Engineer: The target is the DUF6673 domain-containing protein from Eubacteriales.

Target sequence: MLKIREYEFDFDISAPGDLEKYLHSCEVMAEKEKLAPKMPTDVQDPQYMQDYYKWLSAYCKILTDWIDDVLGDGACNKLLGPKTSLSGLMNVYDDISEAATAQGNAIGQHIRKYMPNRATRRKVKVQK

Starting minibinder: GIIEEIQKIFEIVSKGELNLEEAKELKERLTRVLSEVSEEETEIRSDLKEGLAFIEEQYEKLKKGEPVDKGKVRRQLARIGYTIFQVLMLVLQ

Modelled complex:
């Protein structure tokens, strides 16, 4: 179970299916970010405000999709309601990421507690 | 002026990635923007301070040649861009 704010979601990073879903969702988000319109930079452009809102809308949708991909359909609406903002979405993103990391750390600390350090096993790392 | 600082910040953050020189420049420009935002804008100032702290952390990592989390950098740059947009709206009032 993953607790975000006052809600609990059926997600456990130690479950292979949930780990795969989490990693896949992150890959999908990165691809969507590459294809999205870029944040406009020329504040003197007559179209700046319209282009900025196009970027903002696209980026908020990318984050909404990610939240729903990780936690299940409707999760973003449950957490933030129908009216969302980039700030709110980023805070939920941070909360999910931190909670998933905490799940992973707790499992790693549990393993270390039952498997005392052998003298030469300092360099075992998974590079991905 | 502050409009020029805002413009330069947008140019950096819109790239979605960060090298050492960009991190140093962004740190300096965000500091200047923060100094020009009214103390009464507590939420915007807090967001600017959080963004600045993140950039300082990345700057130190980049100086040491340590890896940065590219996904986290991309998203935090977007967050900074949104905060800078809010500053722009204050200036244009």
């Amino acid at each position: 179970m993953l607790k975000i704010r006052e809600y609990e979601f059926d997600f456990d990073i130690s479950a292979p299916g949930d780990l795969e879903k989490y990693l896949h969702s992150c890959e999908v988000m990165a691809e969507k970010e590459k294809l999205a319109p870029k944040m406009p930079t020329d504040v003197q452009d007559p179209q700046y405000m319209q282009d900025y809102y196009k970027w903002l809308s696209a980026y908020c949708k990318i984050l909404t999709d990610w939240i729903d991909d990780v936690l299940g359909d409707g999760a973003c609406n449950k957490l933030l309601g129908p009216k969302t903002s980039l700030s709110g979405l980023m805070n939920v993103y941070d909360d999910i990421s931190e909670a998933a990391t905490a799940q992973g750390n707790a499992i790693g600390q549990h393993i270390r507690k039952y498997m005392p350090n052998r003298a030469t096993r300092r360099k075992v790392k998974v590079q991905k | 002026g502050i409009i020029e600082e805002i413009q330069k910040i947008f140019e950096i953050v819109s790239k979605g990635e960060l090298n050492l020189e960009e991190a140093k420049e962004l740190k300096e420009r965000l500091t200047r923007v923060l100094s020009e935002v009214s103390e009464e804008e507590t939420e915007i100032r807090s967001d600017l301070k959080e963004g600045l702290a993140f950039i300082e952390e990345q700057y130190e990592k980049l100086k040491k040649g340590e890896p940065v989390d590219k996904g986290k950098v991309r998203r935090q740059l977007a967050r900074i861009g949104y905060t800078i947009f809010q500053v722009l709206m204050l200036v244009l009032q």

Analyst: Every structure and binding outcome here comes from a model, and none is a measurement.

Engineer: What happens when the binder takes Arg74Ala and Arg75Pro together?

Analyst: Computed binding drops steeply. In the starting design, our template, both arginines sit in helix 4 and form salt bridges with the target's Glu33. Arg75 also lies against the target's Met29, Met90 and Tyr93, hydrogen bonding to the tyrosine. The mutant cannot be placed reliably on the target, and this pair alone doesn't show which edit matters.

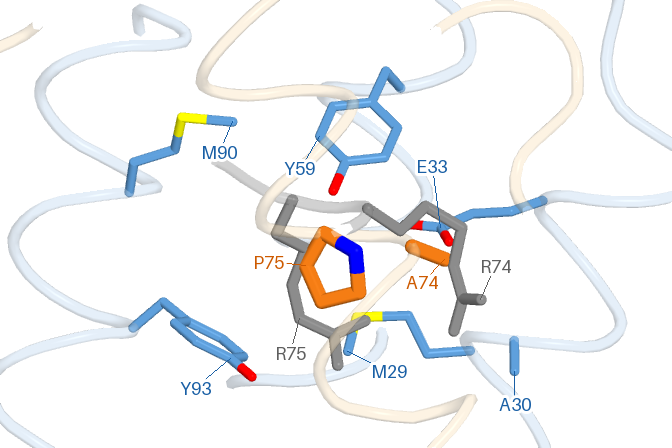
Arg74Ala and Arg75Pro near the target's Met29, Glu33, Met90 and Tyr93, with old side chains gray, new ones orange and target residues blue. In every panel, a dashed line is a polar contact in that particular model; a bond that most other predictions lack is treated as absent in the text.

Engineer: And Arg74Ala by itself?

Analyst: The predicted effect is neutral. Alanine gives up the salt bridge to the target's Glu33 and only grazes its Tyr59. Over in helix 1, the binder's Gln7 also loses its hydrogen bonds to the backbone of target Thr41 and Val43. Arg74 seems dispensable, so the template stays.

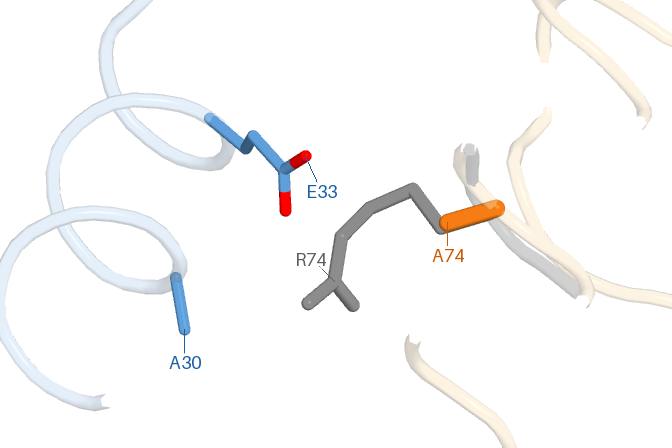
Arg74Ala beside the target's Ala30 and Glu33.

Engineer: What about Arg75Pro alone?

Analyst: Computed binding goes far down, and no dependable complex emerges. Proline can make neither the salt bridge to the target's Glu33 nor the hydrogen bond to its Tyr93, and it can strain a helix. In this template, that edit is enough to account for the paired mutant's drop.

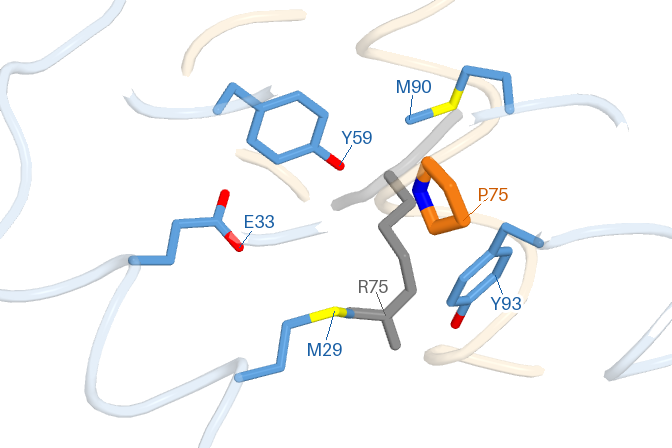
Arg75Pro among the target's Met29, Glu33, Met90 and Tyr93.

Engineer: How does Arg74Asn with Arg79Ile fare?

Analyst: Its predicted effect is strongly negative. The binder's Arg79, also in helix 4, rests on the target's Met90, hydrogen bonds to that residue's backbone and pairs with Asp94. The mutant's position on the target is uncertain. Since position 74 tolerates alanine, I suspect Ile79, whose branched side chain is a poorer fit for a helix, but it isn't tested alone.

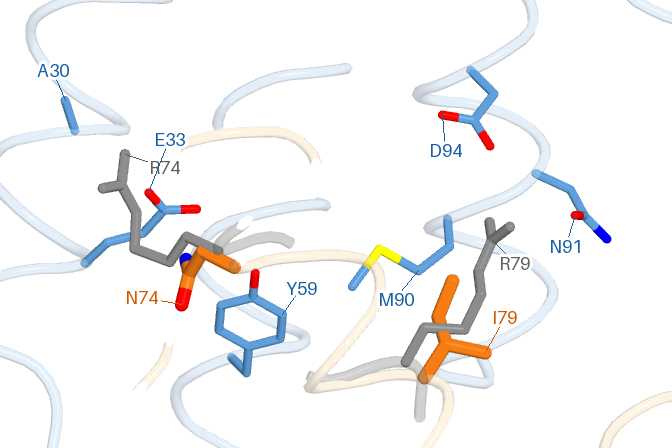
Arg74Asn and Arg79Ile near the target's Glu33, Met90 and Asp94.

Engineer: Suppose the edits are Phe10Gln and Arg79Met.

Analyst: Computed binding holds about level, and neither is kept. In helix 1, Phe10 covers the target's Met39, Thr41, Val43 and Tyr48. Glutamine still reaches Met39 and Thr41 and hydrogen bonds to Tyr48. Met79 trades arginine's polar bonds for packing against the target's Leu86, Ser87 and Met90. I infer that a long, flexible side chain can serve there without a charge.

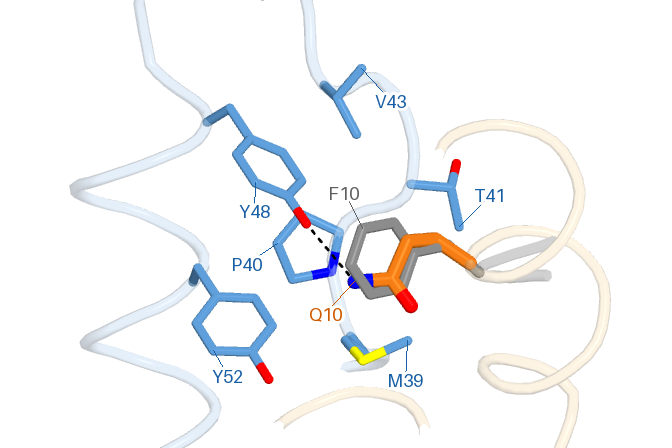
Phe10Gln beside the target's Met39, Thr41, Val43 and Tyr48.

Engineer: What does Glu50Lys do together with Arg75Pro?

Analyst: Computed binding goes up, and this mutant becomes the template. Glu50, in helix 3, has no stable partner, whereas lysine hydrogen bonds to the target's Asn91. Pro75 loses arginine's polar bonds but keeps the packing on target Met29, Met90 and Tyr93. New hydrogen bonds join the binder's Asp47 to target Ser87, its Gln76 to Asp94, and its Gly71 backbone to Tyr93. Arg75Pro alone is so costly that Lys50 evidently makes the difference, perhaps because a positive charge suits the neighborhood of the target's Asp94 better than a negative one.

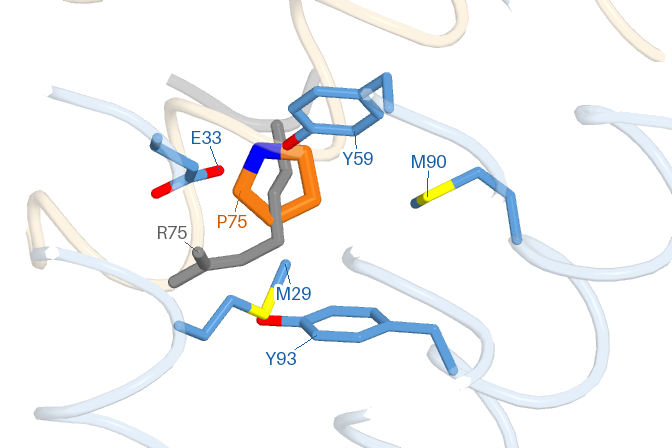
Arg75Pro next to the target's Met29, Glu33, Met90 and Tyr93.

Engineer: On that template, what about Val13Ile and Arg79Asn?

Analyst: The prediction turns sharply negative, with no trustworthy arrangement of the chains. Val13, in helix 1, nestles against the target's Met39, and isoleucine adds bulk there. Asparagine may be too short to reach the target's Met90 and Asp94 as Arg79 does. That would fit methionine being tolerated, though either edit could be responsible.

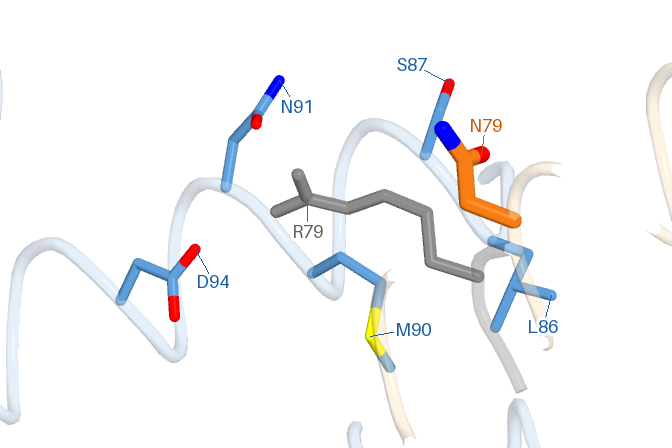
Arg79Asn near the target's Met90, Asn91 and Asp94.

Engineer: And Leu52Ile in the binder?

Analyst: Computed binding goes down. Neither side chain at this helix 3 position keeps contact with the target, and the only gain is a hydrogen bond from the binder's Arg79 to target Asn91. The contacts don't explain the loss. Isoleucine might disturb the binder's own fold.

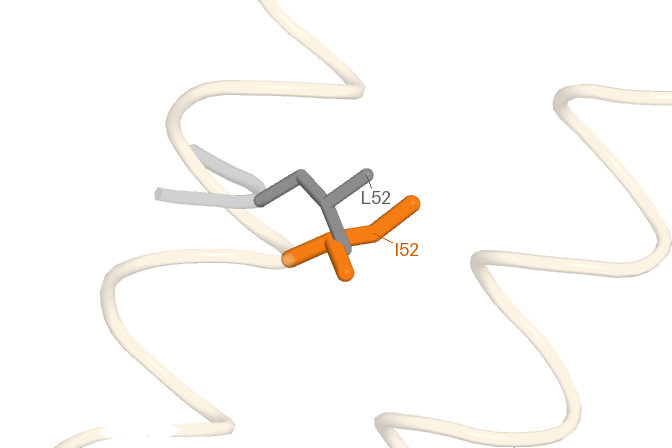
Leu52Ile, with no target residue near enough to be drawn.

Engineer: How does Arg74Ala behave with Lys50 and Pro75 present?

Analyst: The predicted effect is again negligible, so the template stands. The salt bridge gives way to a faint touch on the target's Glu33 and Tyr59. The target's terminal Lys128 now meets the binder's Asp69 and Lys72 and nears the like-charged Lys61. Even without Arg75, pairing with target Glu33 appears optional.

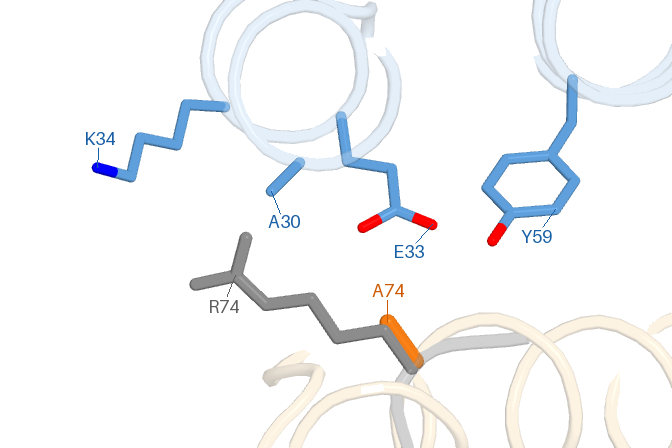
Arg74Ala near the target's Ala30, Glu33, Lys34 and Tyr59.

Engineer: What comes of Ser14Lys plus Tyr82Phe?

Analyst: Computed binding falls a long way, and the model finds no convincing complex. Ser14, in helix 1, only brushes the target's Met39 and Thr41, and lysine is much longer. Tyr82, in helix 4, leans on the target's Leu56, Leu86 and Ser87. Phenylalanine retains its ring but lacks the hydroxyl. The two effects can't be separated.

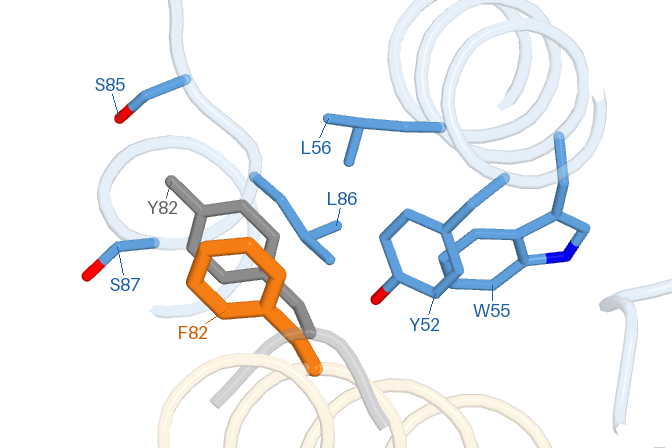
Tyr82Phe among the target's Tyr52, Trp55, Leu56, Leu86 and Ser87.

Engineer: And if Tyr82Phe is paired with Val13Ser?

Analyst: The predicted effect is heavily negative too, and the binder's placement remains unresolved. Serine takes away the greasy side chain that meets the target's Met39. Phe82 is common to both mutants, which hints that the hydroxyl matters, but each also alters helix 1.

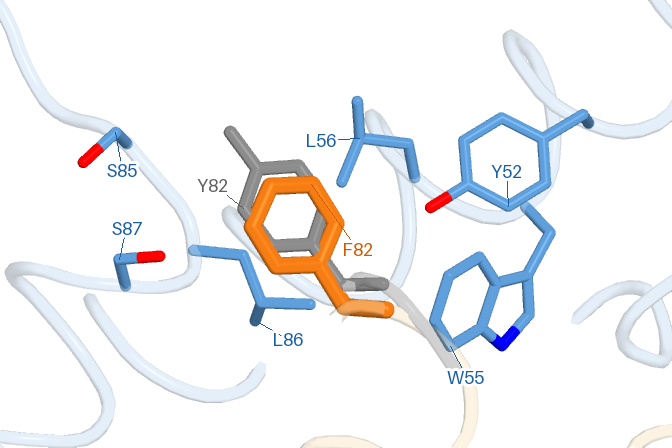
Tyr82Phe with the target's Leu56, Leu86 and Ser87 nearby.

Engineer: What about Phe10Asp with Tyr82Leu?

Analyst: Down goes computed binding, by a wide margin, leaving no reliable structure to inspect. Aspartate puts a short, charged group where Phe10 covers the target's largely nonpolar patch of Met39, Val43 and Tyr48. Leucine removes both ring and hydroxyl at binder position 82. Either could plausibly hurt.

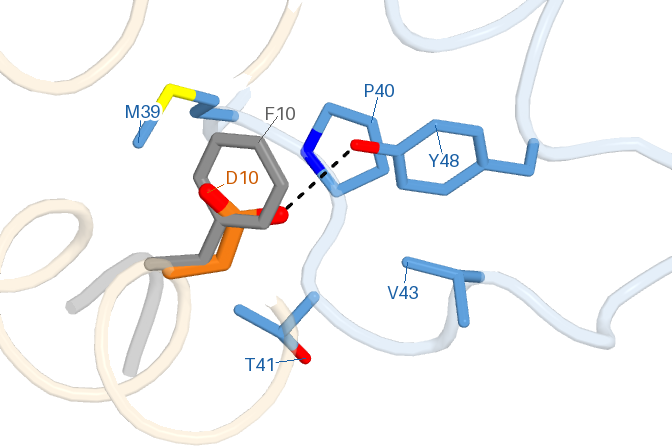
Phe10Asp facing the target's Met39, Thr41, Val43 and Tyr48.

Engineer: Take Phe10Gln together with Pro75Arg.

Analyst: Computed binding is essentially unchanged, and the template remains. Gln10 exchanges the ring's broad packing for a hydrogen bond to the target's Tyr48. Arg75 regains the salt bridge to target Glu33 and still touches Met29 and Tyr93, but leaves Met90. The binder's Gly71 loses its bond to target Tyr93, while the backbone of Gly81 and Tyr82 bonds to target Tyr52. Unless the edits offset each other, either residue seems workable at 75 once Lys50 is present.

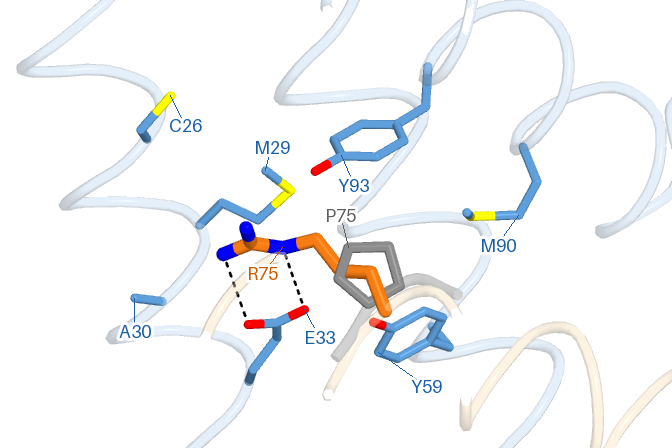
Pro75Arg near the target's Met29, Glu33, Met90 and Tyr93.

Engineer: How do Asp47Glu and Phe85Leu turn out?

Analyst: Their predicted effect is large and negative. In helix 3, the longer Glu47 loses aspartate's hydrogen bond to the target's Ser87. In helix 4, Leu85 keeps Phe85's contact with target Met49 and Tyr52 but no longer reaches Tyr48. The binder's Lys50 also lets go of target Asn91, Pro75 of Met29, and Arg79 of the Met90 backbone. New hydrogen bonds to target Asn91 and Tyr52 apparently don't compensate. The interface seems to shift, though neither edit can be singled out.

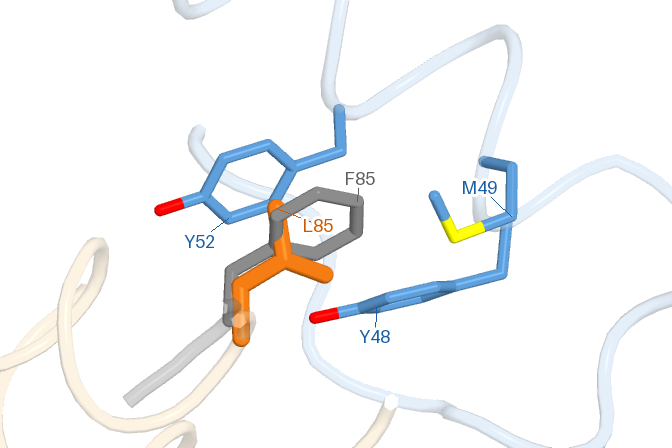
Phe85Leu against the target's Tyr48, Met49 and Tyr52.

Engineer: What is the result of Arg74Ala with Tyr82Ser?

Analyst: The predicted effect is positive, and both edits enter the template. Ala74 again just skims the target's Glu33 and Tyr59. Ser82 leaves target Leu56 and Ser87, stays on Leu86, and gains packing on Trp55 and a hydrogen bond to Tyr52. Arg74Ala alone is neutral on the same template, so serine probably supplies the gain. A small side chain with a hydroxyl may let the helix settle more snugly, something phenylalanine and leucine would not offer.

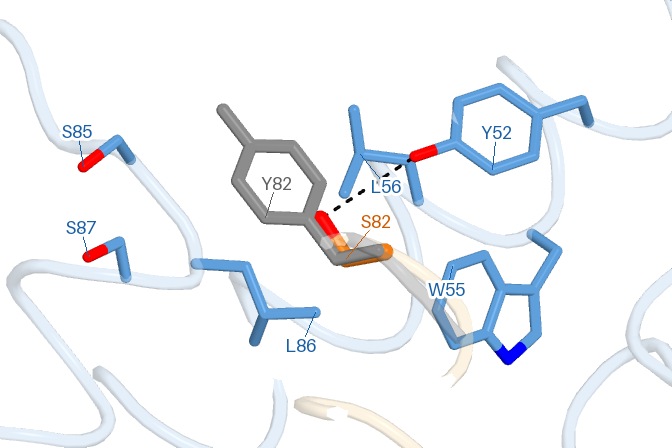
Tyr82Ser among the target's Tyr52, Trp55, Leu56 and Leu86.

Engineer: And Gly71Tyr?

Analyst: Computed binding rises, making this mutant the template. Gly71, in the loop before helix 4, offers only a backbone hydrogen bond to the target's Tyr93. Tyrosine preserves it, lays its ring against target Cys26 and Glu27, and hydrogen bonds to Glu27. The gain likely comes from covering helical surface that glycine cannot reach.

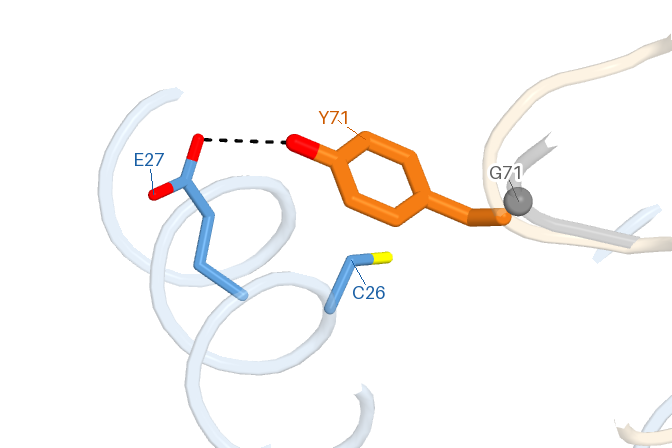
Gly71Tyr beside the target's Cys26 and Glu27.

Engineer: Which design is best overall?

Analyst: That one, carrying Glu50Lys, Gly71Tyr, Arg74Ala, Arg75Pro and Tyr82Ser. Its predicted binding is far above the starting design's, and its interface is modelled with confidence.

Final sequence: GIIEEIQKIFEIVSKGELNLEEAKELKERLTRVLSEVSEEETEIRSDLKKGLAFIEEQYEKLKKGEPVDKYKVAPQLARIGSTIFQVLMLVLQ

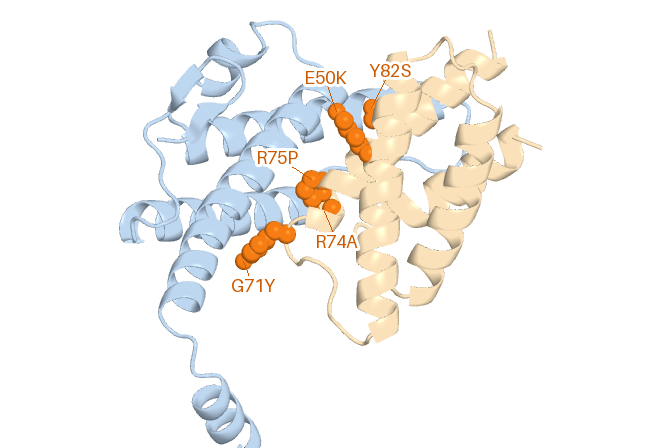
The whole final complex, with the target pale blue, the binder pale orange and side chains that differ from the start as orange spheres.

Engineer: So what does this target want from a binder?

Analyst: The predictions favor a mostly nonpolar face on the binder's helix 4. Pro75 and Ala78 meet the target's Met29, Met90, Tyr93, Trp55 and Tyr59, while Phe85, Leu88 and Met89 cover the region of target Val43, Tyr48, Met49 and Tyr52. Position 82 does best with a small hydroxyl side chain, and 71 with tyrosine reaching target Cys26 and Glu27.

Polar links flank that face: binder Lys50 to target Asn91, Asp47 to Ser87, Gln76 to Asp94, and Arg79 to Met90 and Asp94. Position 79 seems to need length more than charge. In helix 1, Gln7, Phe10 and Val13 hold the target's loop from Met39 to Val43, with glutamine tolerated at 10. Arginine at 74 is unnecessary.

The predictions argue against Pro75 while Glu50 remains, and against Ile52. With less certainty, because they appear only in pairs, they also disfavor Asp10, Ile13 or Ser13, Lys14, Glu47, Ile79 or Asn79, Phe82 or Leu82, and Leu85 in the binder.